# A minibinder on the tryptophan strand of a DUF1566 domain

A tryptophan on a β-strand is the most distinctive residue of this site, with a strand threonine, a loop tyrosine and a loop arginine nearby. The target is a DUF1566 domain-containing protein from Comamonadaceae, and the binder is a 71-residue helical minibinder. All structures and outcomes here come from computed interface predictions; none has been tested by experiment.

Target sequence: MKVHPNTLPAVLPAFGSVIAGQGGMLAAILRGPIVDGIEQPPFALLVSDATEGEFEDIAWGEYGKDVPGTSSRTDGKANTEAMALTNCPAALRVRELVIDGHSDWYLPSLGELNSAAANVPELFSTEDYYWTSTQHSRLTAFVQDFEDGNSTWGDKGGERRVRAFRRTPLDALTT

Starting binder sequence: RLTGPELLEERIDQVEASGEDPEAARILMEALPQVAGLRRPREFRAALREELEKAKGNPLARAVFEEVLAQ

Structure prediction before any mutation:
Amino acid sequence: MKVHPNTLPAVLPAFGSVIAGQGGMLAAILRGPIVDGIEQPPFALLVSDATEGEFEDIAWGEYGKDVPGTSSRTDGKANTEAMALTNCPAALRVRELVIDGHSDWYLPSLGELNSAAANVPELFSTEDYYWTSTQHSRLTAFVQDFEDGNSTWGDKGGERRVRAFRRTPLDALTT
Amino acid sequence: RLTGPELLEERIDQVEASGEDPEAARILMEALPQVAGLRRPREFRAALREELEKAKGNPLARAVFEEVLAQ
């Protein structure tokens, strides 16, 4: 009995490699989000190049203001959409971007940035925390450190780094 | 269930919602950034004690800090 061939390449690119035409480097392969009870296909998580997609001194949002719809630890795209509806600076900054013709950049969730810290820590600065799109409370949101690889939370009005991410189907990784 | 930072946030919500002492709310709100994300208990407690000393003029804010430290 023949096993059906995998619809994806047998060999994936190395983490950290530039993915041609996709605006960034491969940071992770992640499970798809759950939509209406159905897990969507896995996807490639791409991190933007720092020269085009990293910004310093950005507030997450207004200190003390709850932002509904930003509690997901895994779905940074959904969190970023909710942040943008509330005019959160960190979300607006990354959503402005057009890199390599792509305009679907977002602020990664805690889980997405944790995955990048595990796979490609060398692509990030060790000088300050990076914002995630995952709110912790009306006062704080989760941050990721790349010096020690820890995550914690910081006050939402504090100015920190943001780095733009996007998703692409796995078949975009073919060489 | 509540950690020290979580208890502090809950008390901030309570003091703010009461409206009875806006200065206490301000003091507590300004203190949170100094202790947010400190996961090691010794560091959290040391930073919180510094905030307690800054709050000498406000009994409610001091009582909240003391409650969190007593945890």

The tryptophan is the target's Trp153. In the starting model, the binder's helix 1 lies near the target's Ser137, Arg138 and Leu139, helix 2 meets Tyr63, and the loop after helix 2 runs beside Thr152 and Trp153. Each design below is compared with the best design so far.

## The loop after helix 2 and the face of helix 1

The first design carries A36V, in the binder's loop. It outperforms the start by a wide margin in silico and becomes the best design so far. Ala36 only grazes the target's Thr140, Trp153 and Gly154, whereas Val36 sits firmly against Gly154 and Asp155. Binder Glu6 also gains contact with Trp153, and the backbone of Leu38 gains a hydrogen bond to Tyr129, while Arg39 loses its contact with Thr152. The larger nonpolar side chain probably fills space that alanine leaves open.

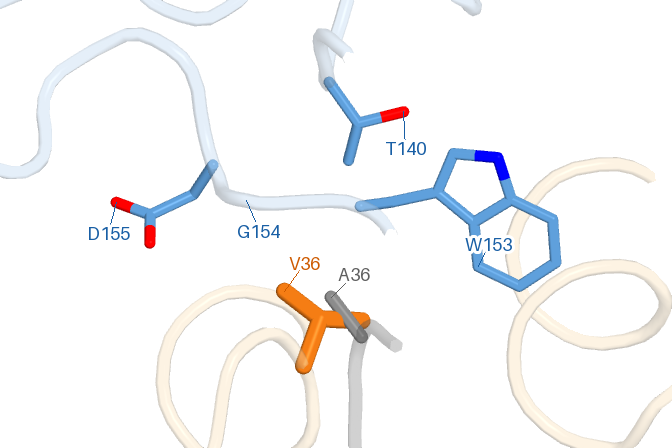
Close-up of A36V, with the old side chain in gray, the new one in orange and the target's Thr140, Trp153, Gly154 and Asp155 in blue. Here and below, any dashes link polar atoms that lie close in one sampled model; the discussion ignores those that don't recur across predictions.

Next comes E9Q, on helix 1. This design underperforms by a wide margin, and Glu9 stays. The contacts do not explain the drop: Gln9 keeps the hydrogen bonds to the target's Ser137 and Thr140 and the packing against Leu139, and even adds a hydrogen bond to His136. What certainly disappears is the negative charge, which may matter here.

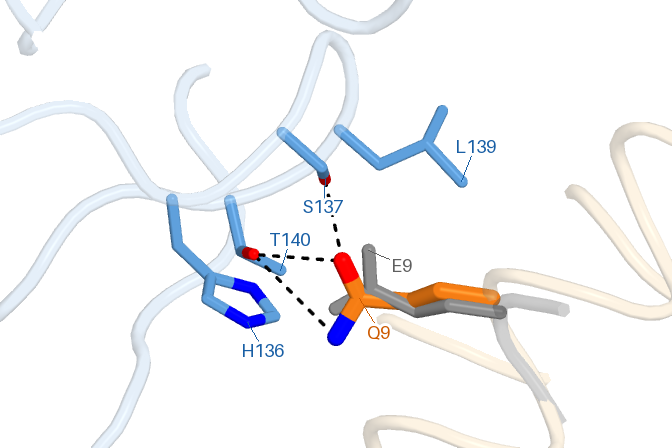
Close-up of E9Q beside the target's His136, Ser137, Leu139 and Thr140.

The third design combines I12L + P33K + G37W + R39K. It falls far behind the best design so far in the predictions, and none of the four mutations is kept. Beforehand, Ile12 packs against the target's Leu139, Pro33 against Tyr63 and Asp155, and the backbone of Gly37 hydrogen-bonds with that of Trp153; Arg39 makes only passing contact around Tyr129. The new model is too uncertain to show what replaces these contacts. Tryptophan is very bulky in place of glycine, a possible source of trouble, but the mutations cannot be told apart.

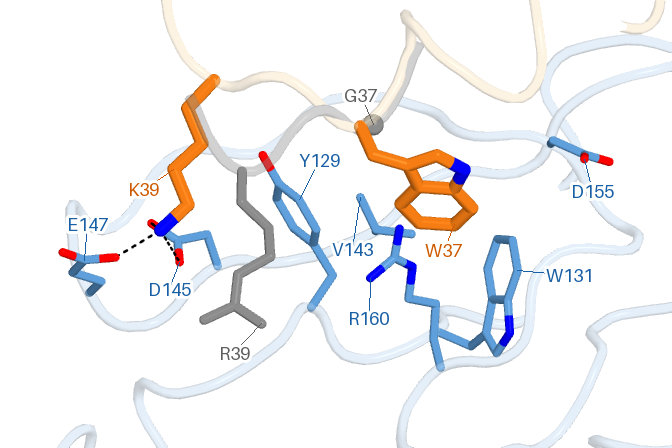
Close-up of G37W and R39K, with the target's Tyr129, Trp131, Val143, Asp145, Glu147, Asp155 and Arg160.

## Pro33 beside Tyr63 and Asp155

P33Y + V36L changes the end of helix 2 and the loop together. In silico the pair underperforms badly, so Pro33 and Val36 remain. Pro33 rests on the target's Tyr63 and Asp155, and Val36 on Gly154 and Asp155; with both replaced, the prediction no longer places the binder reliably. Both new side chains are larger, so crowding is possible, though neither mutation can be singled out.

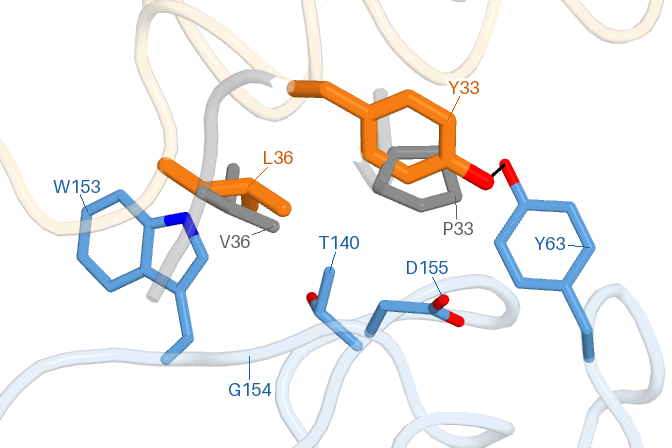
Close-up of V36L and P33Y near the target's Tyr63, Thr140, Trp153, Gly154 and Asp155.

P33A tests the proline position alone. It too underperforms by a large margin, and the proline is retained. Alanine is smaller and offers less nonpolar surface to the target's Tyr63 and Asp155, which may be why the modelled interface loses its certainty.

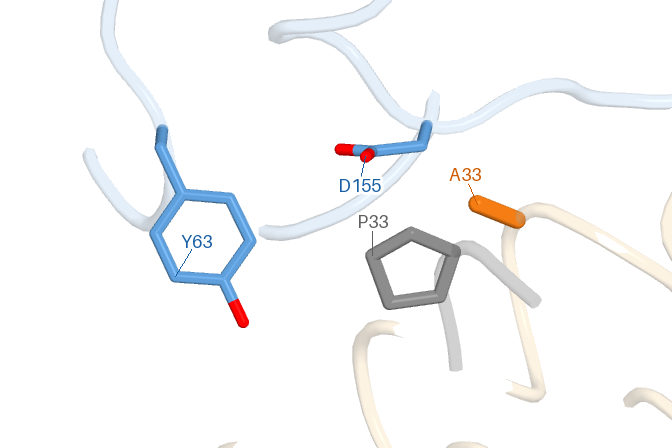
Close-up of P33A facing the target's Tyr63 and Asp155.

D13Q + P33Y pairs a helix 1 mutation with another at the proline. The result is far worse in the computed comparison, and the best design so far is unchanged. Asp13 forms a salt bridge with the target's Arg138, which neutral glutamine cannot do. That loss may contribute, but P33Y changes at the same time, and the model gives no dependable new contacts for either residue.

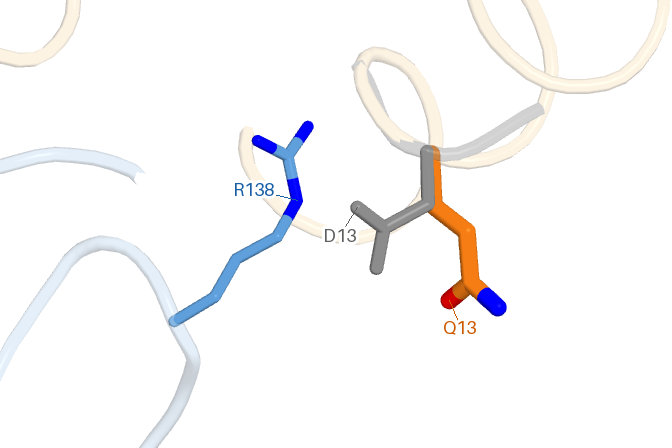
Close-up of D13Q laid onto the earlier design's pose, beside the target's Arg138.

## Across helix 1, helix 2 and the loop

P5M + M29H + L32I + V36R touches all three segments. The design underperforms heavily in silico and is set aside. Before the change, Pro5 packs against the target's Trp153, Met29 and Leu32 against Tyr63 and Leu139, and Val36 against Gly154 and Asp155; the backbone of Met29 also hydrogen-bonds to Tyr63. None of this can be traced with confidence afterward. Histidine and arginine bring polarity to places held by nonpolar side chains, a plausible but unseparated cause.

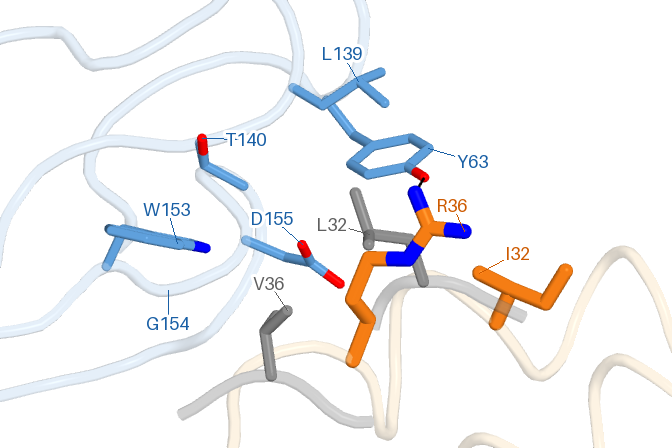
Close-up of V36R and L32I with the target's Tyr63, Leu139, Thr140, Trp153, Gly154 and Asp155.

E9M + E16L + L32R + G37S is another four-part design. It also lands far below the best design so far in silico, and nothing is carried forward. Glu9 hydrogen-bonds to the target's Ser137 and Thr140, Glu16 pairs with Arg138, and Leu32 packs against Tyr63 and Leu139. The mutations remove two acids and put a positive charge in a nonpolar contact, which may together unsettle the predicted interface; Gly37 also changes, so no single cause emerges.

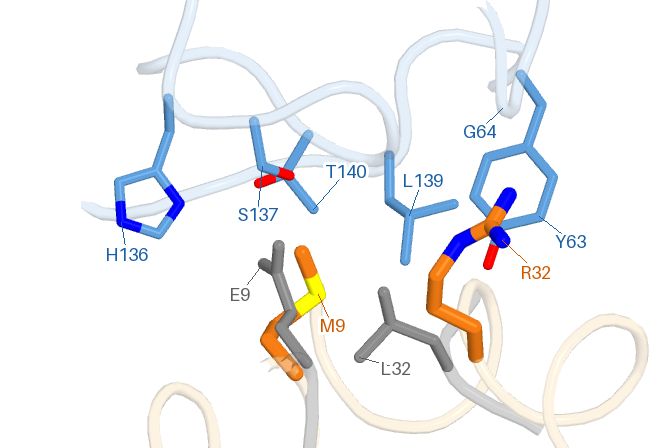
Close-up of E9M and L32R laid onto the earlier design's pose, with the target's Tyr63, Gly64, His136, Ser137, Leu139 and Thr140.

P33K now appears by itself. It underperforms plainly, though less severely than P33A, and Pro33 stays. Lys33 still packs against the target's Tyr63 and Asp155, Val36 gains Trp153, and Arg39 gains a salt bridge with Asp148. Against that, Leu32 loses Tyr63, and the backbone hydrogen bonds of Gly37 to Trp153 and of Leu38 to Tyr129 disappear. Those losses may outweigh the gains.

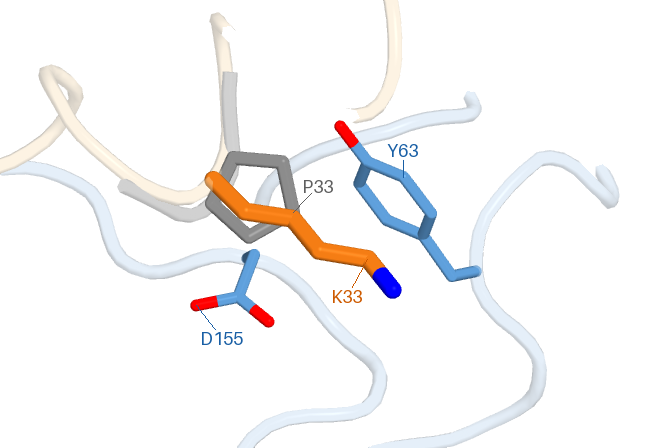
Close-up of P33K beside the target's Tyr63 and Asp155.

I12V + G37R joins a small trim on helix 1 to a large addition in the loop. The design is far worse than the best so far by prediction, and both original residues remain. Ile12 packs against the target's Leu139, while Gly37 reaches Trp153 through its backbone. Arginine adds bulk and charge where glycine has no side chain, perhaps the harsher change, but this pairing cannot prove it.

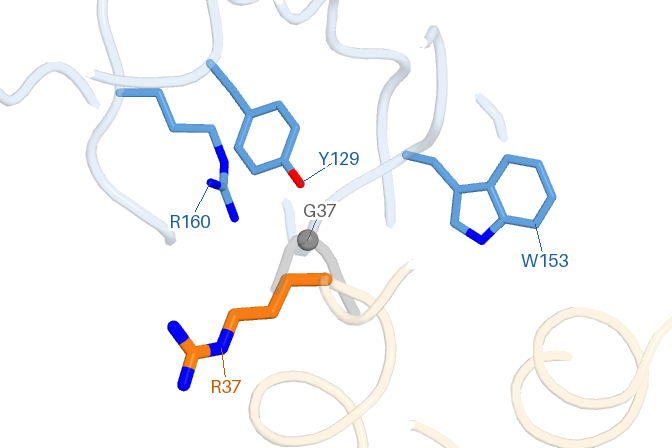
Close-up of G37R with the target's Tyr129, Trp153 and Arg160.

E6M + E9Y + V36N + L38Y spans helix 1 and the loop. In silico it underperforms by a wide margin, leaving the best design so far in place. Glu6 packs against the target's Trp153, Glu9 hydrogen-bonds to Ser137 and Thr140, Val36 lies on Gly154 and Asp155, and the Leu38 backbone bonds to Tyr129. The new arrangement is unresolved. Two negative charges are gone and a nonpolar contact has turned polar, either of which could hurt.

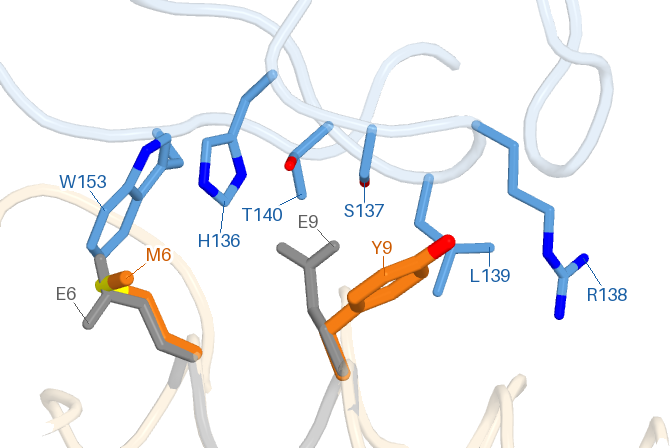
Close-up of E9Y and E6M laid onto the earlier design's pose, with the target's His136, Ser137, Arg138, Leu139, Thr140 and Trp153.

E9L + L32A changes one residue on each of the two helices. The computed outcome is again much worse, and neither mutation is adopted. Leucine cannot replace the side-chain hydrogen bonds of Glu9 to the target's Ser137 and Thr140, and alanine offers less surface than Leu32 gives Tyr63 and Leu139. Both losses are reasonable suspects, with no way to divide the blame.

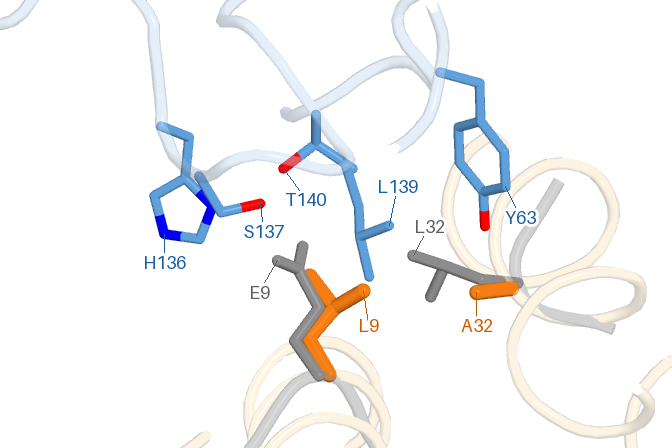
Close-up of E9L and L32A laid onto the earlier design's pose, with the target's Tyr63, His136, Ser137, Leu139 and Thr140.

## From Arg138 to Trp153

E16L stands alone on helix 1. It underperforms by a wide margin in silico, so Glu16 is kept. The glutamate forms a salt bridge with the target's Arg138; leucine has no charge to offer, and the predicted interface becomes unreliable. Losing that charge pairing is the likeliest reason.

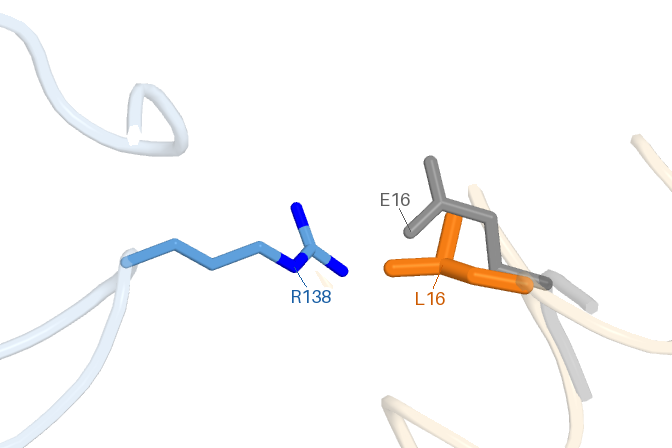
Close-up of E16L laid onto the earlier design's pose, beside the target's Arg138.

P5F + A61V pairs a helix 1 mutation with one on helix 4. Together they outperform the best design so far in silico, by a clear but not large margin, and both are carried forward. Pro5 packs against the target's Trp153; Phe5 covers both Trp153 and Thr140. Residue 61 has no lasting target contact before or after. Val36 gains Trp153 and Arg39 gains Asn150, while Glu9 loses its packing on Leu139. The larger aromatic surface of phenylalanine may suit the tryptophan, but A61V is not tested separately.

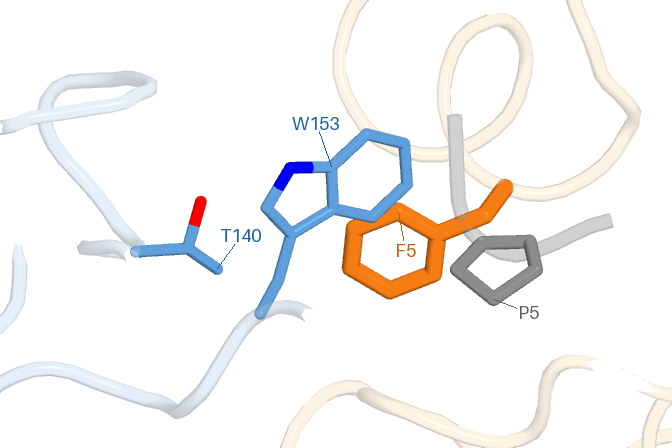
Close-up of P5F against the target's Thr140 and Trp153.

T3G + E6S + E16M + L32Y is built on that new best. It falls far short in the predictions, and all four mutations are dropped. Thr3 merely brushes the target's Trp153, but Glu6 packs against it, Glu16 holds Arg138 and Leu32 packs on Tyr63 and Leu139. The replacements have no trustworthy placement. Methionine cannot form the salt bridge to Arg138, a likely part of the problem but not a proven one.

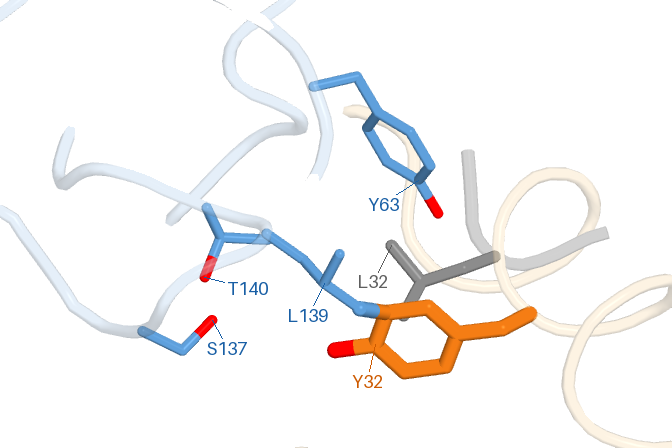
Close-up of L32Y with the target's Tyr63, Ser137, Leu139 and Thr140.

E16N returns to the same glutamate on its own. The design is far worse in silico, and Glu16 survives once more. Asparagine is polar but neutral, so it cannot keep the salt bridge with the target's Arg138. Taken with E16L, this suggests that polarity without negative charge is not enough.

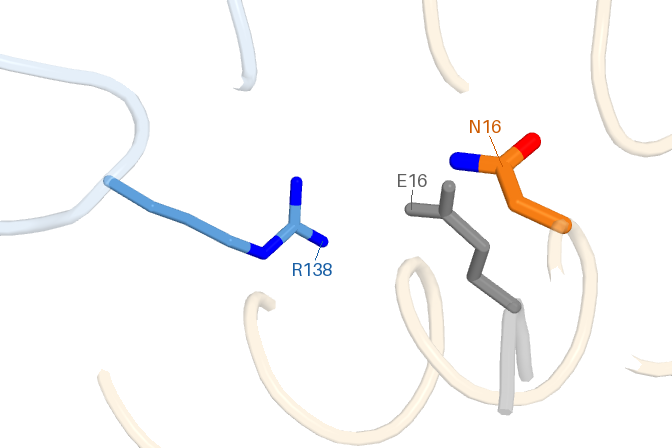
Close-up of E16N beside the target's Arg138.

## The loop near Asn150 and Thr152

I12M + R39H changes helix 1 and the loop. It underperforms strongly by computation, and neither mutation is retained. Met12 still packs against the target's Leu139, as Ile12 does. Arg39, however, packs against Asn150 and Thr152, while His39 scarcely reaches Asn150, and the Gly37 backbone loses its hydrogen bond to Thr152. The weakened loop contacts may explain the drop, although I12M cannot be cleared.

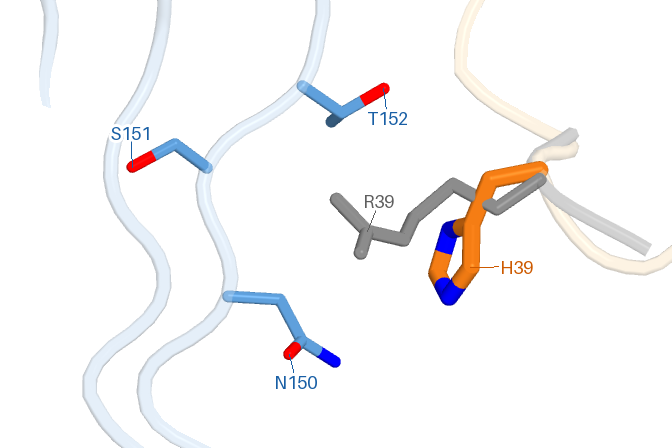
Close-up of R39H with the target's Asn150, Ser151 and Thr152.

R26Q + L38Y + R40D + G57D places one mutation on helix 2 and three in loops. This design clearly outperforms the best so far in silico and takes its place with all four mutations. The contacts offer little explanation: Tyr38 comes only lightly near the target's Thr152, Arg39 loses its packing there, and residues 26, 40 and 57 have no steady target contact in either model. The gain belongs to the group.

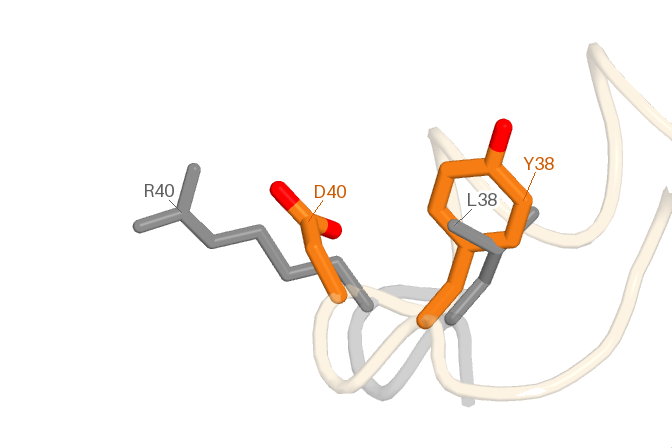
Close-up of L38Y and R40D, where no target residue is close enough to be drawn.

This last design is the best overall, and its predicted improvement over the start is large. It carries P5F, R26Q, A36V, L38Y, R40D, G57D and A61V.

Final binder sequence: RLTGFELLEERIDQVEASGEDPEAAQILMEALPQVVGYRDPREFRAALREELEKAKDNPLVRAVFEEVLAQ

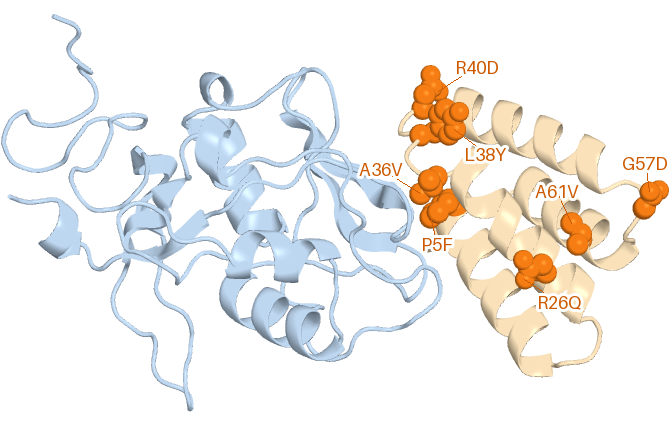
The whole final complex, with the target in pale blue, the binder in pale orange and the side chains that differ from the start as orange spheres.

## What this target wants from a binder

The predictions favor negative charge on helix 1 facing the target's Arg138. Glu16 has the firmest support, since both leucine and asparagine fail there alone. Glu9 also appears to need its charge, because glutamine fails despite keeping its hydrogen bonds. Asp13 fits the same pattern, but its only replacement came with another mutation.

Around Trp153 and Tyr63, the predictions favor well-fitted nonpolar side chains. Valine at position 36 beats alanine on its own, and Pro33 outperforms both alanine and lysine. Phe5 looks favorable beside Trp153, though it arrived with A61V. Ile12, Met29 and Leu32 are best kept as nonpolar contacts, with less certainty because their replacements were always combined with others.

In the loop, keeping Gly37 preserves a backbone hydrogen bond to Thr152, and Arg39 still packs against Asn150; both are cautious preferences drawn from combined mutations. The changes to avoid are neutral replacements for Glu9 or Glu16 and loss of the proline at position 33. Polar or charged groups at the nonpolar contacts, and bulk at Gly37, are also poor bets, though less firmly established.